Engineer: The target is an MBL fold metallo-hydrolase from Bacteroidales.

Target sequence: MEISDESSLAINDTLIECFDVCSKNVVQTGFRMTFGCGEKLVCLGDESLTEDNLRKIQGCDTLICGAFCRYEDKDTYKPYEKHHHTVRDVAILAEKAKVKNLVLVHSEDDNLEKRQGLYKTEASKYYSGNVFIPVDGERLAF

Starting minibinder: SHKHKYKRPLEIDSVKIKDDLLTIDITEISIDEDNIQQTYDITVEYNKKGKKIAIIINQKRVKLN

The two are predicted to dock like this:
Amino acid sequence: MEISDESSLAINDTLIECFDVCSKNVVQTGFRMTFGCGEKLVCLGDESLTEDNLRKIQGCDTLICGAFCRYEDKDTYKPYEKHHHTVRDVAILAEKAKVKNLVLVHSEDDNLEKRQGLYKTEASKYYSGNVFIPVDGERLAF
Amino acid sequence: SHKHKYKRPLEIDSVKIKDDLLTIDITEISIDEDNIQQTYDITVEYNKKGKKIAIIINQKRVKLN
């Protein structure tokens, strides 16, 4: 079953809403799940949380979005040249939006073994919620 | 300026309800300006009583010709 931008679907007590992420790099569809209890999960795909899409995630408890590298490593990876954003950029906005659980995807490949510690350390300077950097197949429970 | 943009809707691959657990599998595909296809498979598990959310994410990247 396909859902397009501005569409919604209800499955039991769970509402799924699709929206345009407003990516400057690729066109991507995000989604918001509102569960029967009222909790909300938002996925921006590999797009980062930015001022342009901040309103799309209002009220979410869990956010899945991109963070390509640490701000500390921006001169190595040059994320902004490809419209990517850093862990710091995302963390600042996630704190402003009071996101409880931040799940970061679309990261650089060079720091696989240390990525969780490095990203969590940078994020913790700006964001008080939980930060996760999952590997493929990892089951994250909150 | 961008080389190209590609839009693809989200696909809900399966919905499973067992006891109080709802499992929804979602796939999204995108192609970036370097012609790399990214596939995100997202599984969301939720207890209808609102106690837990579990997610599983699998990413696959393929360079297109």

All structures and binding outcomes here are computed, not measured.

How does the first trial, E11D/I31K/E33D, fare against the starting design?

Analyst: About equally in the prediction, so the start remains the parent. All three positions only graze the target afterwards or miss it. The pose shifts, trading backbone hydrogen bonds to the target's Met1 and Ile3 for hydrophobic contacts elsewhere.

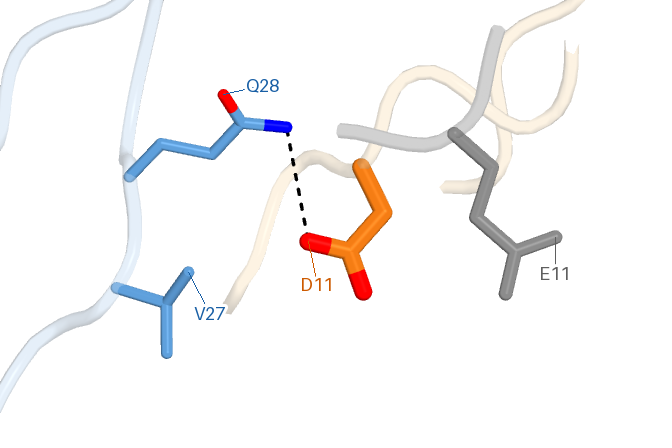
E11D, with the old side chain gray, the new one orange, and target residues Val27 and Gln28 blue. In every panel, a dashed line is a polar contact in that particular model; the text follows the consensus of the predictions, so the two can differ.

Engineer: Would I12W hurt how the binder sticks?

Analyst: Yes, it's predicted to hurt. On the binder's first strand, Trp12 keeps isoleucine's backbone bond to target Met1 and contact with Ile3, and also reaches Leu9 and Ile16. Those added contacts don't explain the decline.

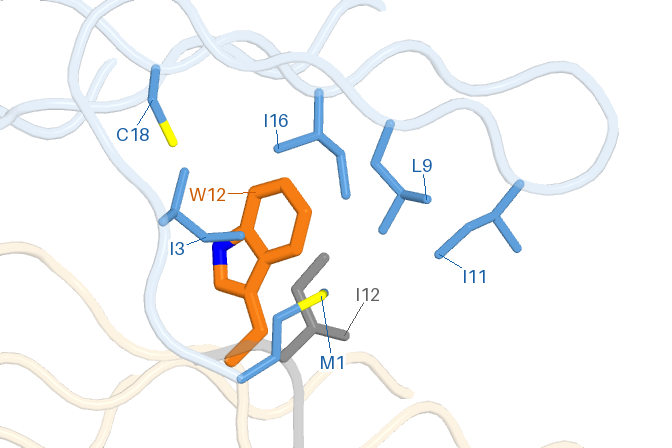
I12W with target Met1, Ile3, Leu9 and Ile16.

Engineer: Tell me if K5Y compromises binding.

Analyst: No, predicted binding is intact, and the parent stays. Lysine and tyrosine alike only brush the target's Val27 from this loop, so little seems to depend on them.

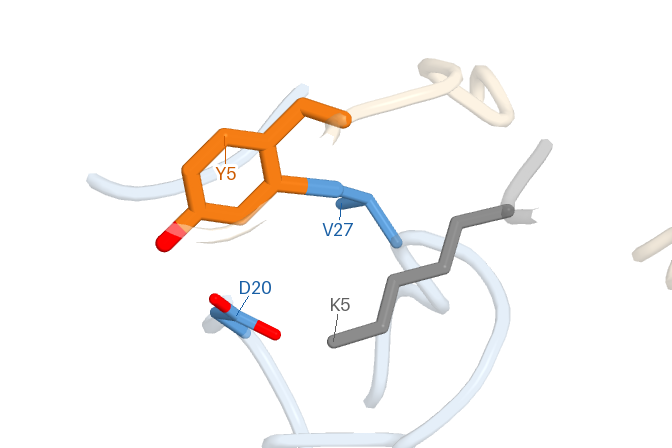
K5Y with target Asp20 and Val27.

Engineer: How does I55S alter the interaction?

Analyst: The modelled interaction is diminished. Ile55, on the binder's fourth strand, nestles against the target's Ile64, Val103, Leu140 and Phe142 and makes a backbone hydrogen bond to Leu140. Serine loses these contacts, probably because it is too small and polar for that hydrophobic patch.

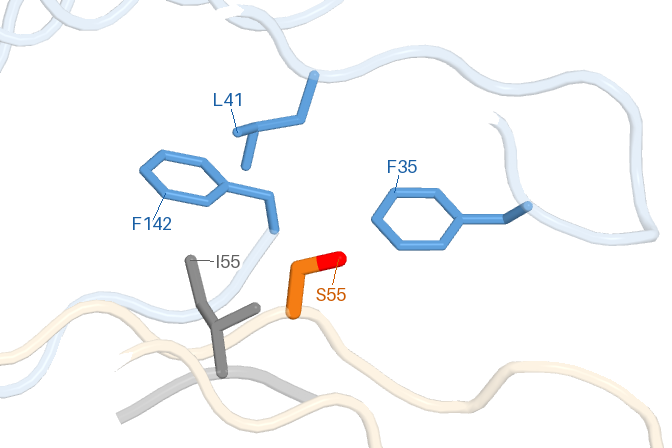
I55S with target Phe35, Leu41 and Phe142.

Engineer: Is binding lost with V44R?

Analyst: Yes, predicted binding declines sharply. Val44, on the binder's third strand, rests against target Met33 and Phe35. Arginine gains a salt bridge to Glu39 but leaves Met33, and binder Ile55 loses target Ile64. A long, charged side chain apparently disrupts more than the bridge repays.

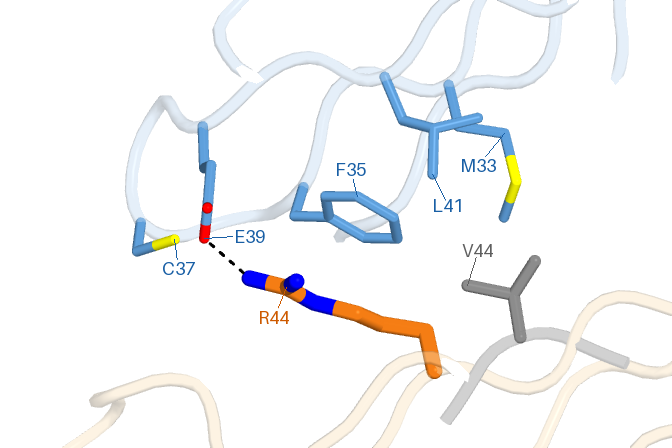
V44R with target Met33, Phe35 and Glu39.

Engineer: How does I55R fare against the parent?

Analyst: Far worse in the prediction. Arginine gives up isoleucine's hydrophobic contacts and backbone bond, and lies beside the target's Arg139. Repulsion between these positive charges may explain why it costs more than serine.

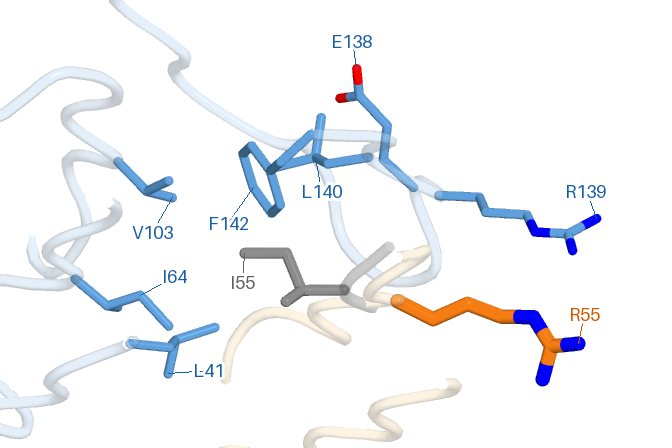
I55R with target Ile64, Val103, Arg139, Leu140 and Phe142.

Engineer: Would N58Y hurt binding?

Analyst: No, it's expected to help, and this becomes the parent. Asn58, on the binder's fourth strand, hydrogen-bonds to the backbone of target Gly137. Tyrosine instead lies against Asp136 and Gly137. Glycine leaves the backbone exposed, which plausibly suits a broad side chain.

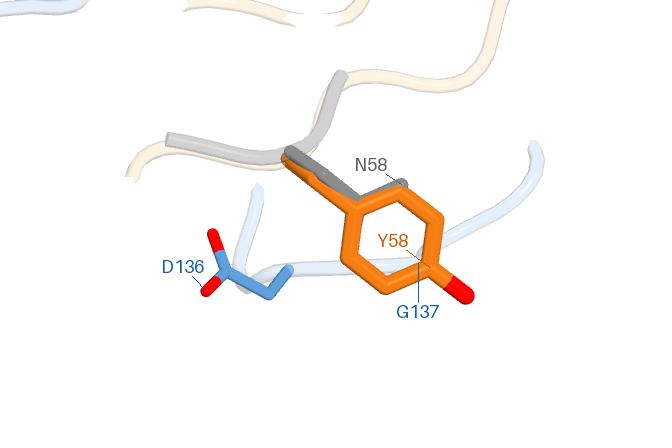
N58Y with target Asp136 and Gly137.

Engineer: Does Y46L/Y58R/R61E compromise binding?

Analyst: No, predicted binding holds, though the parent stays. Leu46 keeps tyrosine's contact with target Phe35 but loses Thr14 and a hydrogen bond to Ile11's backbone. Arg58 covers the same residues as tyrosine, while Glu61 forfeits a salt bridge to target Asp109. The individual effects can't be separated.

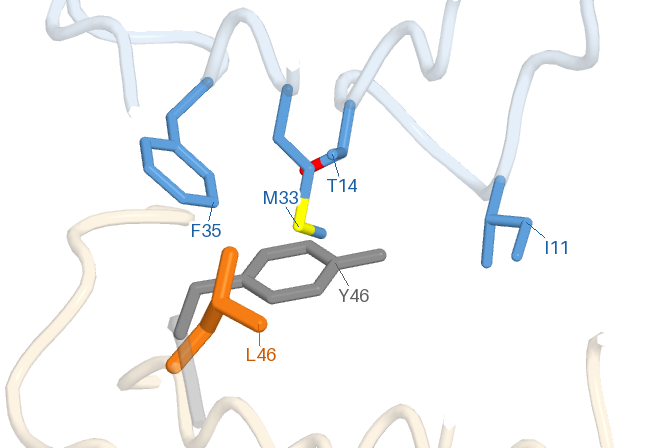
Y46L with target Ile11, Thr14 and Phe35.

Engineer: What does K7E do to the interaction?

Analyst: It's predicted to diminish it. Lys7, in a binder loop, leans on the target's Val27, which glutamate hardly reaches. Negative charge may also be unwelcome near the target's Asp5 and Asp20.

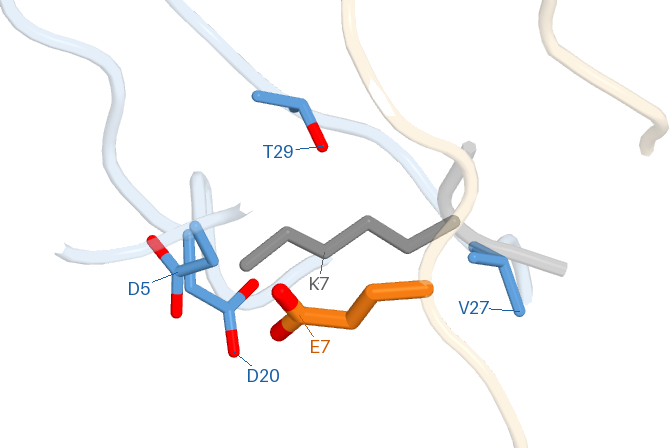
K7E with target Asp5, Asp20 and Val27.

Engineer: Is binding lost with I12K?

Analyst: Yes, modelled binding drops steeply. Lys12 makes no lasting contact, losing target Met1 and Ile3, and binder Leu10 loses its hold on Ile3 and Phe31. Since tryptophan also falls short, the position seems to prefer a medium-sized hydrophobic residue.

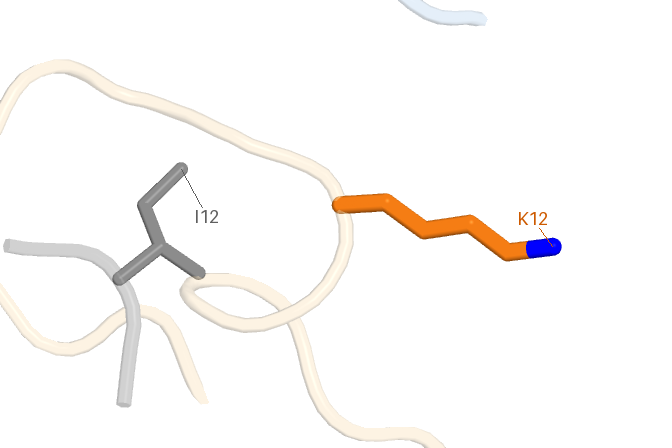
I12K, with no target residue close enough to be drawn.

Engineer: How does E11K/V15L/L22S fare?

Analyst: Worse, by prediction. Lys11 removes a like-charge pairing with target Glu2, but Leu15 loosens valine's contact with Ile11, and Ser22 loses leucine's contact with Asn12. The lost packing may outweigh any charge relief, though no single substitution can be blamed.

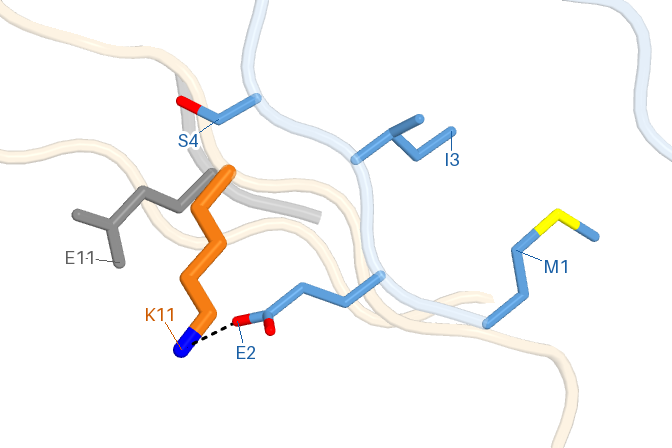
E11K with target Met1, Glu2, Ile3 and Ser4.

Engineer: Would I53V hurt binding?

Analyst: Yes, it's predicted to. Ile53, on the binder's fourth strand, makes a backbone hydrogen bond to target Phe142. With valine that bond goes, and binder Ala54 slips off target Ala141. Even one carbon less may change how the strand sits.

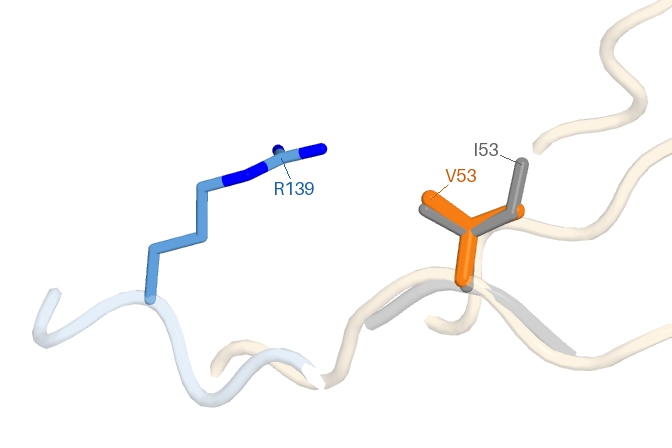
I53V with target Arg139.

Engineer: Tell me if E45L/K51M/I55T compromises binding.

Analyst: Yes, severely in the model. Leu45 loses the salt bridge to target Arg139, and Met51 loses a faint contact with Cys37. The pose shifts, and Thr55 leaves isoleucine's patch for Leu41, its backbone bonding to Phe142 instead of Leu140. That fits the other results at 55, although all three substitutions may contribute.

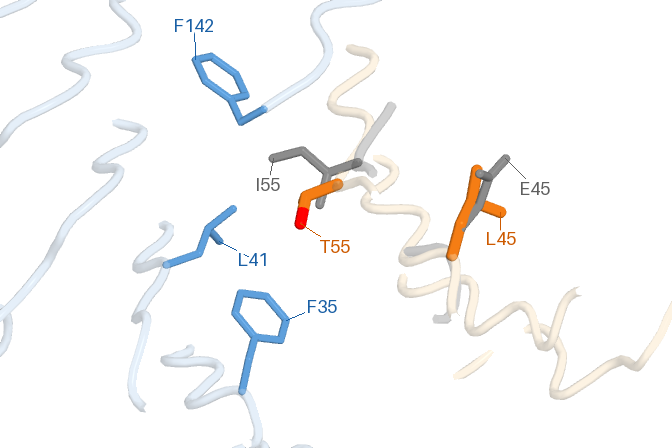
I55T and E45L with target Phe35, Leu41 and Phe142.

Engineer: How does E28L alter the interaction?

Analyst: The predicted interaction is enhanced, making this the parent. Glu28, on the binder's second strand, only skims the target around Phe31, whereas leucine settles against that ring. Replacing a charge beside a hydrophobic surface probably helps, even though binder Leu10 loses its backbone bond to target Ile3.

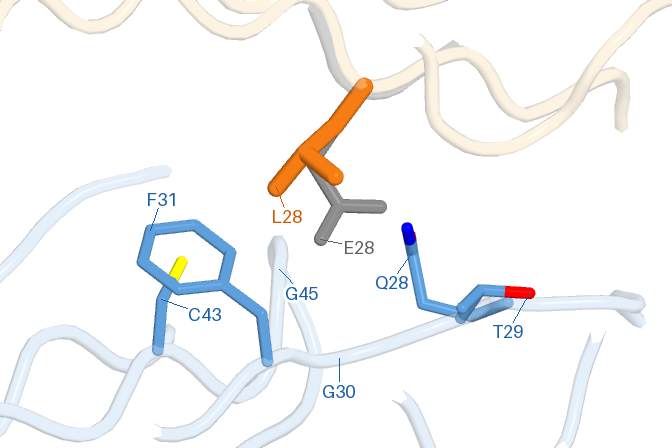
E28L with target Thr29, Phe31, Cys43 and Gly45.

Engineer: Is binding lost with L10M/I26P/V44D?

Analyst: Yes, predicted binding falls so far that no reliable pose emerges. In the parent, binder Leu10 and Ile26 both touch target Phe31, and Val44 touches Met33. Proline removes a backbone hydrogen-bond donor from a strand, and aspartate brings charge to a hydrophobic site. Either could be damaging, and methionine's share is unknown.

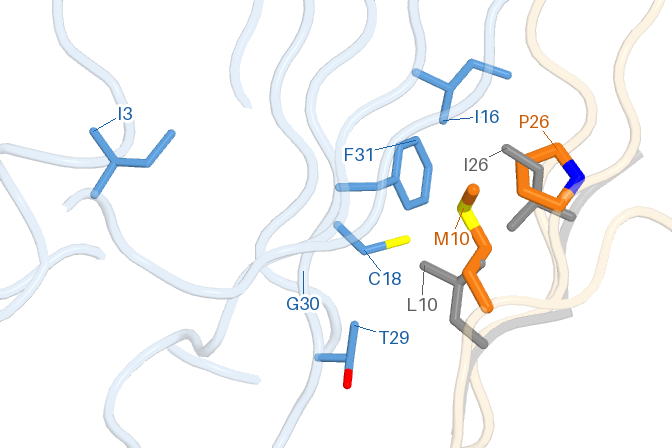
L10M and I26P with target Ile3, Cys18, Thr29 and Phe31.

Engineer: How does R8S/Q38T/K48F fare?

Analyst: Better in the prediction, and it becomes the parent. In a binder loop, Ser8 trades arginine's salt bridge with target Glu2 for hydrogen bonds to Thr29 and Val27's backbone. Thr38 loosens glutamine's contact with His106, and Phe48 just brushes Asn12, where lysine had no stable partner. Binder Ser30 and Glu33 gain hydrogen bonds to target Gln28 and Asn25. These new bonds may explain the gain, but no substitution earns the credit alone.

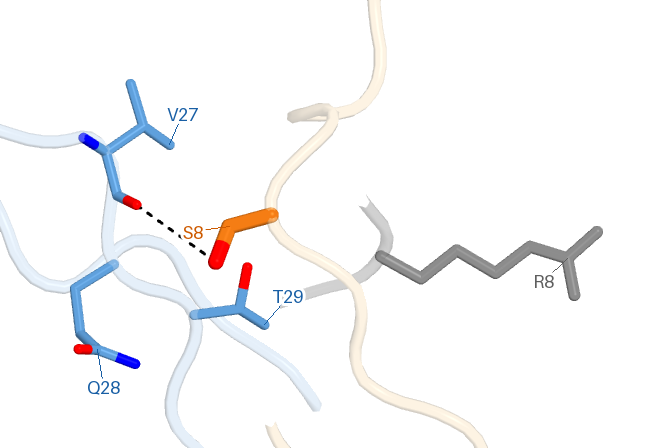
R8S with target Val27, Gln28 and Thr29.

Engineer: Would Y40N hurt binding?

Analyst: No, no real effect is expected, and the parent stays. Tyr40, on the binder's third strand, lies against target Asp46 and Val105. Asparagine hydrogen-bonds to Asp46 instead, as does binder Gln59, perhaps offsetting the lost packing.

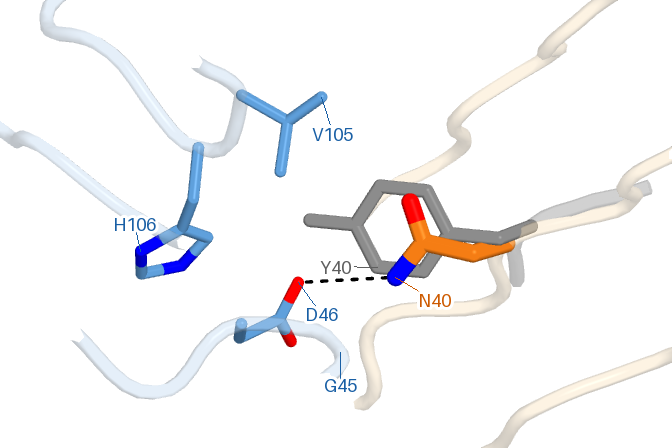
Y40N with target Asp46 and Val105.

Engineer: Which design is best overall?

Analyst: The one carrying R8S/E28L/Q38T/K48F/N58Y. It's predicted to bind far better than the start, with a confidently modelled interface.

Final sequence: SHKHKYKSPLEIDSVKIKDDLLTIDITLISIDEDNIQTTYDITVEYNFKGKKIAIIIYQKRVKLN

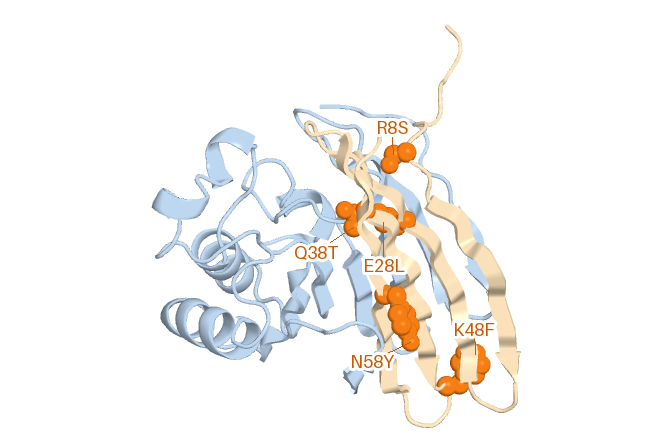
The final complex, with the target pale blue, the binder pale orange and side chains that differ from the start as orange spheres.

Engineer: What does this target want from a binder?

Analyst: The predictions favor strands that lay hydrophobic side chains across the target's Phe31, Met33 and Phe35 and pair backbones along Gly137 to Phe142. On the binder, that means keeping Ile55 in the patch formed by target Ile64, Val103, Leu140 and Phe142, along with Val44, Ile53 and Ile12. They favor leucine at 28 and a large side chain, such as tyrosine, at 58. Leu10 and Ile26 also cover target Phe31, though neither is varied alone.

Around that core, the best model uses polar contacts: binder Ser8 hydrogen-bonds to target Val27 and Thr29, while binder Asp34, Glu45 and Arg61 form salt bridges with Lys82, Arg139 and Asp109. Binder positions 5 and 40 tolerate the substitutions tried.

The predictions argue against charge at binder positions 12, 44 and 55, smaller residues at 53 and 55, tryptophan at 12, glutamate at 7, and possibly proline within a strand.